Substitutions in a minibinder against a DUF1795 domain-containing protein

The target is a DUF1795 domain-containing protein.

Target sequence: MTRYLTHDVILNLGDEAHEDSTLNMLRFPDRQTTLVIARSPVATTKTLDEALEEQLNVLRKKSKALTITPAKVTRLGSNEHPVDSREMAIQFMVGDKPHYQLQAACLIPGQQRMLVLNYSKPGPLSDDDISHWRALKDELRFA

Starting minibinder sequence: RRNGKLIAVLPIVVLDPEDEDDDILIFFIFYEDEDGEIEVDVEVYDDDDEIDADIDEVYVGNTIYVYIDVKGKEYPFTIQYQTQQ

The two are predicted to dock like this:
């Protein structure tokens, strides 16, 4: 029995096939930062590293205006409920201005989907922004 | 294309399991206008060149429905946004 939860409602979808194409965007205007939550399907035979590298290879191939650091092992969630994940930093140009992002990706527990968190700013991320990003990752809990 | 302040850029990769040549890269480029409303530009890229896509956007409150058509294949997205106070 599949349930779909939003901030406002809980739907019971039963066994009905569905696709969730939602992007969630949270703005932090005092910081001028933005968090985006994205999801993508993952074949059941693929590891996190395989699924993530497929996406990163396409990103590198289809855009030459960006730089991506190697993905490093990180954690989403608390020490009590940790989820294995990867983090990378991305810089790319929008026009003549650099745009900076931190991304974390994991397999959503109990699902065949990859979750991607994108924390970005239209300028360099400060130490305070990095601390905020770290807190978001540490306090995250999966439903 | 937008006259507002740039607030975020989001790259999204959509893989085609049948043909790697049909993988696409989408940039969602978010702006805030003078009234505080969020608008989005969509750019689809292949090998660092923007390609033609038919893009339809519907704005309903804090939700933006985006439909991207590339050579007859449709890629729907629902963007739900909130501003943290």
């Amino acid at each position: 029995m599949t349930r779909y939860l939003t901030h406002d409602v809980i739907l019971n979808l039963g066994d009905e096939a569905h696709e969730d194409s939602t992007l969630n965007m949270l703005r932090f205007p005092d910081r001028q930062t933005t968090l985006v939550i994205a999801r993508s399907p993952v074949a059941t035979t693929k590891t996190l590293d395989e699924a993530l590298e497929e996406q990163l290879n396409v990103l590198r191939k289809k855009s030459k205006a960006l730089t991506i650091t190697p993905a490093k092992v990180t954690r989403l969630g608390s020490n009590e409920h940790p989820v294995d994940s990867r983090e990378m930093a991305i810089q790319f140009m929008v026009g003549d201005k650099p745009h900076y992002q931190l991304q974390a990706a994991c397999l959503i527990p109990g699902q065949q989907r990859m979750l991607v968190l994108n924390y970005s700013k239209p300028g360099p991320l400060s130490d305070d922004d990095i601390s905020h990003w770290r807190a978001l990752k540490d306090e995250l809990r999966f439903a | 294309r937008r006259n507002g302040k740039l607030i975020a850029v989001l790259p999204i990769v959509v893989l085609d399991p049948e043909d790697e040549d049909d993988d696409i890269l989408i940039f969602f480029i978010f702006y805030e206008d003078e009234d505080g409303e969020i608008e989005v530009d969509v750019e689809v890229y292949d090998d660092d060149d923007e390609i033609d896509a038919d893009i339809d956007e519907v704005y309903v409150g804090n939700t933006i429905y985006v439909y991207i058509d590339v050579k007859g294949k449709e890629y729907p997205f629902t963007i739900q946004y909130q501003t943290q106070q």

Every structure and binding outcome described here comes from computational prediction, not from measurement.

The first variant puts Leu10Thr and Glu32Asp into the starting binder, which is the incumbent until something improves on it. As a result, predicted affinity decreases. Leu10 rests against the target's Leu23, Val36 and Asn118, whereas the smaller, more polar threonine reaches only Val36. Asp32 preserves the salt bridge to target Arg27, so lost packing at position 10 is the likelier cause.

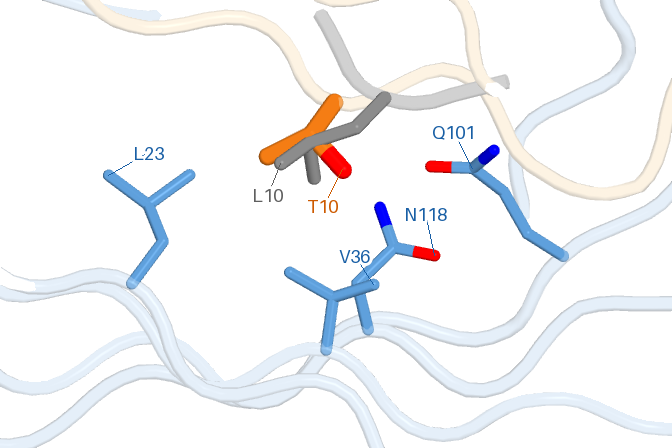
Leu10Thr, with the old side chain in gray, the new one in orange, and target Leu23, Val36, Gln101 and Asn118 in blue. Dashes in these pictures mark polar contacts in a single prediction; the text counts only contacts that most of the models share.

The binder with Leu25Gln and Ile38Thr is expected to bind far less avidly than the incumbent. Leu25 lies against target Leu59, Lys62 and Ser63, but glutamine meets only Val58. Thr38 merely grazes target Arg27, where isoleucine packs, and the binder shifts. Both substitutions make a nonpolar contact polar, which plausibly makes burial more costly.

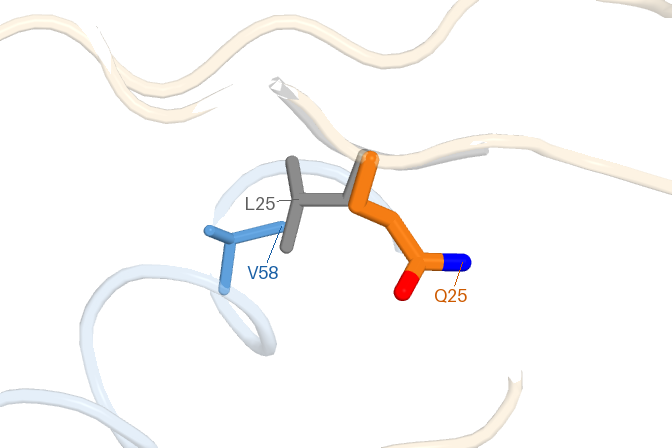
Leu25Gln beside target Val58, with the old binder overlaid on the new pose.

With Val9Phe and Thr78Tyr, computed binding comes out weaker than for the incumbent. Phe9 reaches target Leu66 and Ile90 but gives up Val94, and the binder's neighboring Leu10 loses target Val36. Tyr78 keeps the backbone hydrogen bonds to target Ser21 and Leu23. The bulky ring at position 9 may disturb more packing than it adds.

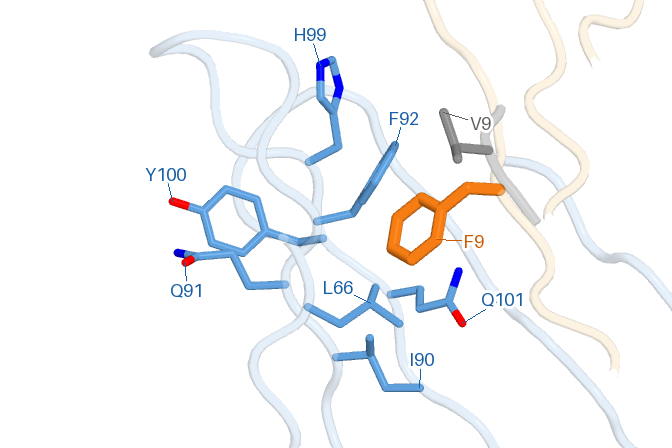
Val9Phe among target Leu66, Ile90, Phe92, His99 and Gln101.

As a result of Val13His and Gln80Val, modelled affinity decreases. Val13 sits on Gln55, Val58 and Leu59 of a target helix. In a shifted pose, histidine keeps Gln55 but trades the nonpolar pair for contacts around Ala51, Glu54 and Met114. Val80 retains its backbone pairing but leaves target Thr22. Either loss could outweigh the new hydrogen bonds made by His13.

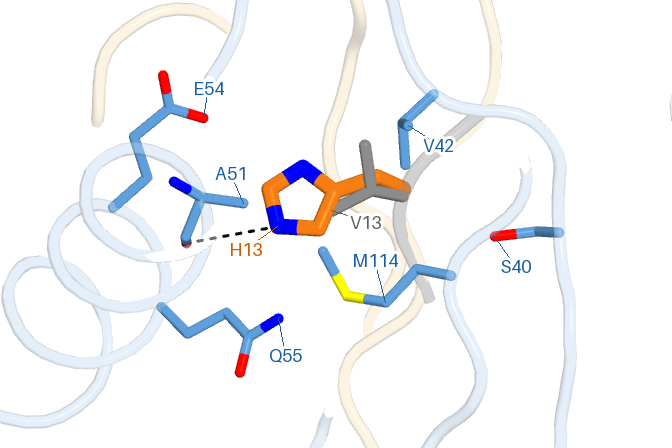
Val13His near target Ser40, Ala51, Glu54, Gln55 and Met114, with the old binder overlaid on the new pose.

A variant carrying Leu15Gly, Phe77His and Ile79Val is predicted to bind far less avidly than the incumbent. Glycine has no side chain to replace Leu15 against target Glu54 and Val58. His77 and Val79 still meet target Leu23, though with less nonpolar surface. Thinner hydrophobic cover at both sites may explain the large drop.

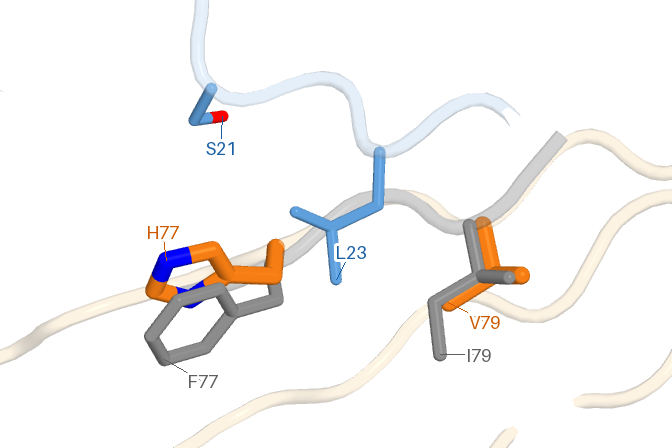
Phe77His and Ile79Val beside target Ser21 and Leu23.

With Asp48Gly and Phe77Tyr, predicted binding is about equal to that of the incumbent, which stays. Gly48 gives up aspartate's hydrogen bonds to the backbone of target Lys62 and Lys64, while Tyr77 keeps an aromatic ring on target Leu23. The binder's Phe27 and Tyr45 gain contact with Lys62, perhaps compensating for the loosened loop.

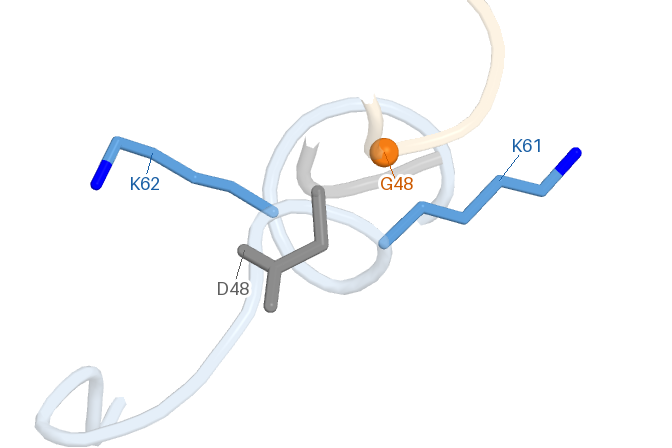
Asp48Gly near target Lys61 and Lys62, with the old binder overlaid on the new pose.

After Lys71Asn and Gln80Glu, computed affinity holds, and neither substitution is kept. Position 71 has no stable contact with the target in either form. Glu80 loses target Thr22 but maintains the backbone hydrogen bonds to Leu23 and Met25. This suggests that strand pairing matters more here than the side chain's contact with Thr22.

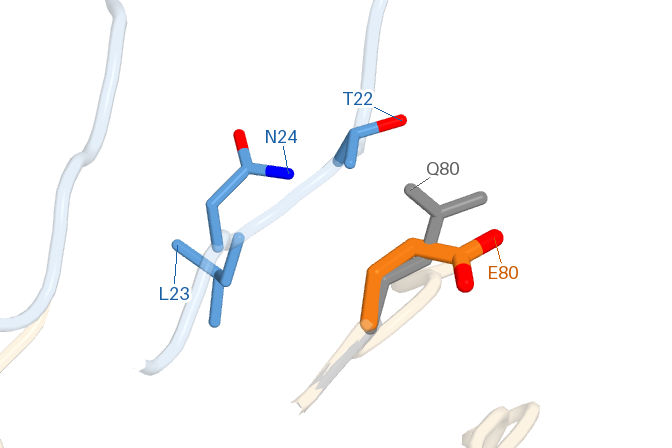
Gln80Glu alongside target Thr22, Leu23 and Asn24.

The binder with Val9Tyr and Val13Glu is expected to bind far less avidly than the incumbent. The pose changes, and Tyr9 leaves target Val94 and His99 for Leu59 and Lys62. Glu13 abandons valine's patch on the helix, forming a salt bridge with target Lys46 but approaching the similarly charged Glu54. Added bulk and poorly placed charge may both contribute.

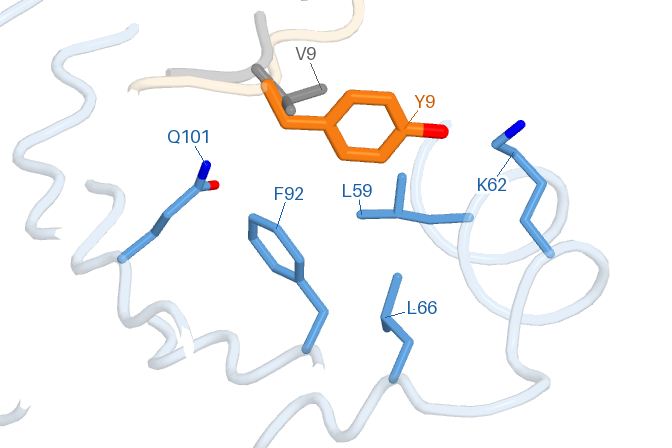
Val9Tyr among target Leu59, Lys62, Phe92 and Gln101, with the old binder overlaid on the new pose.

With Leu25Val and Asp48Lys, predicted binding comes out stronger, and this variant becomes the incumbent. Val25 remains on target Leu59 and Ser63 while exchanging Lys62 for the nonpolar Val58. Lys48 keeps the backbone pairing with target Lys62 and, in place of aspartate's contacts with Lys64, lies against Lys61 and hydrogen bonds to the Arg60 backbone. A positive side chain may suit the exposed carbonyls at this helix end, although the two substitutions' effects cannot be separated.

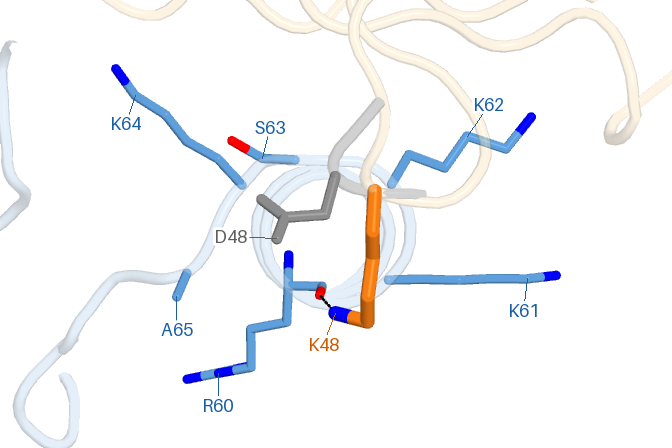
Asp48Lys beside the target stretch from Arg60 to Ala65.

As a result of Pro11Ile, Tyr45Glu and Asp49Leu, modelled affinity falls sharply from that of the new incumbent. Ile11 adds target Leu59 and Leu66 to proline's contact with Phe92. Glu45 replaces tyrosine's packing against target Ser63 and Lys64 with a hydrogen bond to Ser63, and Leu49 loses a marginal contact with Lys62. Losing the aromatic ring or proline's rigidity may outweigh the added packing.

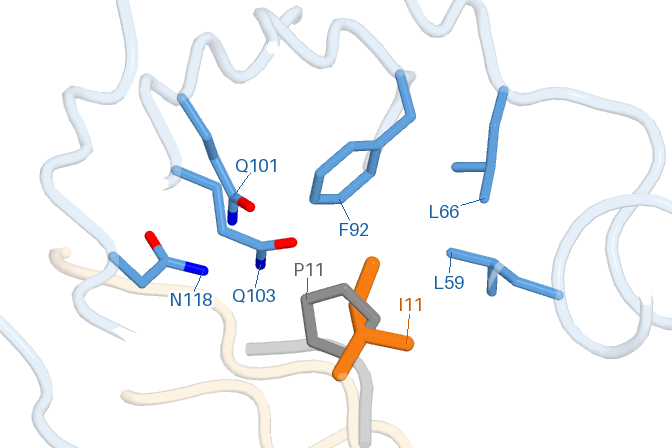
Pro11Ile among target Leu59, Leu66 and Phe92.

A variant with Asp23Ser, Asp49Glu and Gln84Ile is predicted to bind more avidly than the incumbent, and replaces it. Gln84 only brushes target Arg27 and Pro29, whereas Ile84 settles against Leu26 and Phe28 and pairs with the Arg27 backbone. Ser23 still contacts target Val58 and hydrogen bonds to Lys62, and position 49 remains peripheral. The new hydrophobic contact is an appealing explanation, but it is not tested alone.

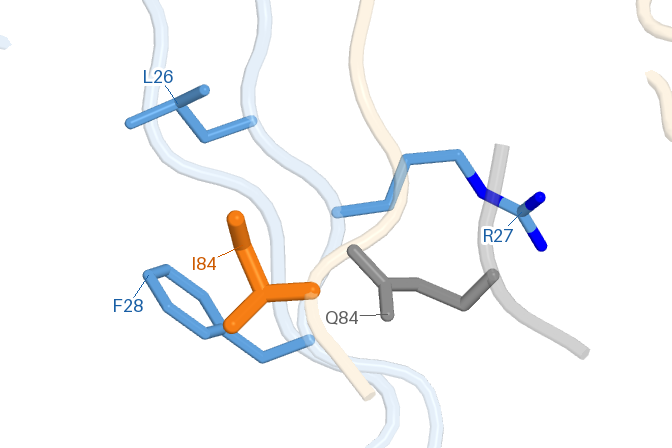
Gln84Ile beside target Leu26, Arg27 and Phe28, with the old binder overlaid on the new pose.

With Val9Pro and Pro76Thr, computed binding comes out weaker than for the incumbent. Pro9 reproduces valine's contacts, yet the binder's adjacent Leu10 slips off target Leu23. Thr76 loses the backbone hydrogen bond to target Ser21. Adding or removing proline alters backbone geometry, so either substitution could be responsible.

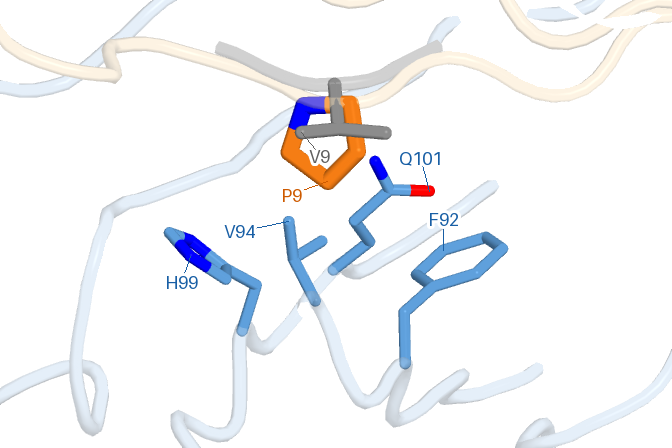
Val9Pro among target Phe92, Val94, His99 and Gln101.

Following Pro11Ala, Phe27Leu and Thr83Ser, predicted affinity decreases. Ala11 and Leu27 both still touch target Phe92, but leucine does not extend to Ser63 and Lys64 as phenylalanine does. Ser83 stays against target Pro29 without threonine's hydrogen bond to Arg27. The smaller side chains seem to fill the interface less completely.

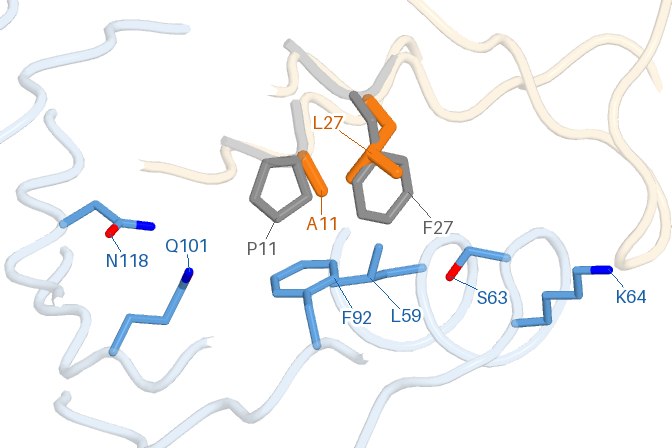
Pro11Ala and Phe27Leu near target Leu59, Ser63, Lys64 and Phe92.

The binder with Val13Asn, Leu15Asn and Lys48Glu is expected to bind about as avidly as the incumbent, which is retained. In a shifted pose, both asparagines leave target Val58. Asn13 hydrogen bonds with target Ser40, Glu54 and Gln55, and Asn15 with the Pro41 backbone. Glu48 trades lysine's bonds to target Arg60 and Lys62 for bonds to Asn57 and Lys61. This alternative polar network may offset the lost packing.

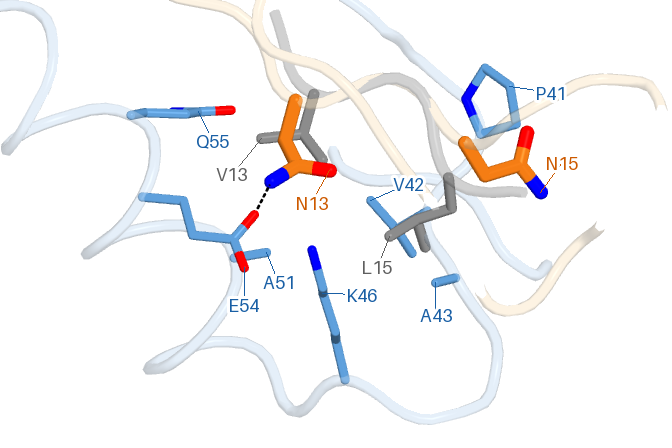
Val13Asn and Leu15Asn near target Pro41, Ala51, Glu54 and Gln55, with the old binder overlaid on the new pose.

With Glu43Asp and Ile84Gln, modelled binding comes out weaker than for the incumbent. Asp43 loses only a faint contact with target Lys64. The restored Gln84 keeps target Phe28 and the backbone bond to Arg27, but misses Leu26. This supports a role for nonpolar packing at position 84, though an effect of Asp43 cannot be excluded.

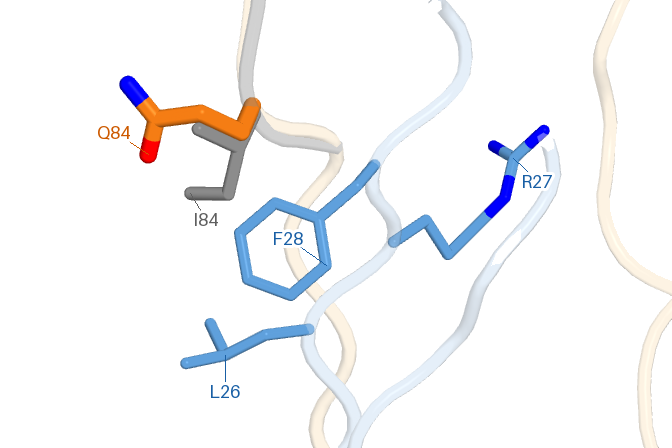
Ile84Gln beside target Leu26, Arg27 and Phe28.

As a result of Ile24Val, Val25Thr and Lys48Gly, computed affinity decreases. Position 24 loses a glancing contact with target Val58. Threonine resembles valine in shape, yet Thr25 keeps only Val58, losing target Leu59 and Ser63. Gly48 drops the hydrogen bonds to target Arg60 and Lys62. Because an earlier variant tolerates glycine at position 48, polarity at position 25 is the stronger suspect.

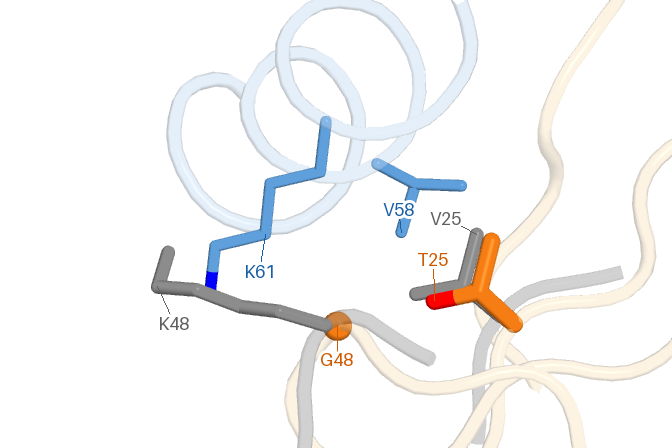
Val25Thr and Lys48Gly near target Val58 and Lys61, with the old binder overlaid on the new pose.

The best design overall carries Asp23Ser, Leu25Val, Asp48Lys, Asp49Glu and Gln84Ile. It is predicted to bind more strongly than the starting binder, and its interface is modelled with confidence.

Final sequence: RRNGKLIAVLPIVVLDPEDEDDSIVIFFIFYEDEDGEIEVDVEVYDDKEEIDADIDEVYVGNTIYVYIDVKGKEYPFTIQYQTIQ

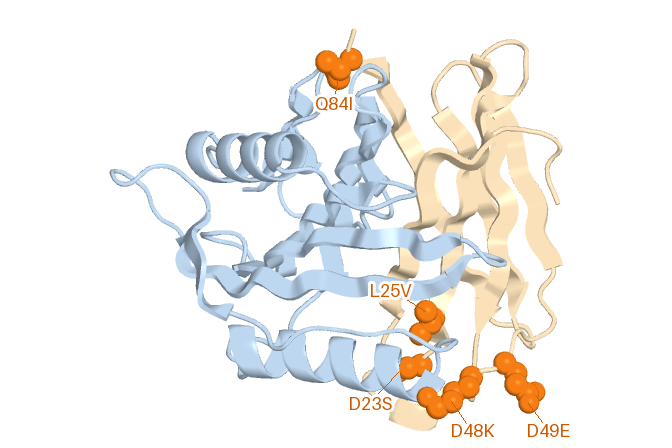
The whole final complex, with the target in pale blue, the binder in pale orange and the side chains that differ from the start as orange spheres.

The predictions favor a binder whose residues 76 to 84 pair, backbone to backbone, along target Ser21 to Arg27. Nonpolar side chains surround this pairing: the binder's Leu10, Phe28, Phe77 and Ile79 cover target Leu23, its Phe30 and Tyr81 cover target Met25, and its Ile84 reaches target Leu26 and Phe28. Target Arg27 takes a salt bridge from an acidic residue at position 32 and a hydrogen bond from Thr83.

Elsewhere, the favored binder has a compact valine at position 9 against target Phe92, Val94 and His99, with its own Pro11 nearby. It presents Val13, Leu15 and a small nonpolar residue at position 25 to the target helix around Val58, and aromatic rings at positions 27 and 45 to target Ser63 and Lys64. Lysine suits position 48 but does not appear essential, and asparagines at 13 and 15 are tolerated in a different pose.

The predictions argue against large rings or proline at binder position 9, polar residues at 10 and 25, histidine or glutamate at 13, and trimming the side chains that cover nonpolar target surface. Each of these lessons is an inference from substitutions made in combination.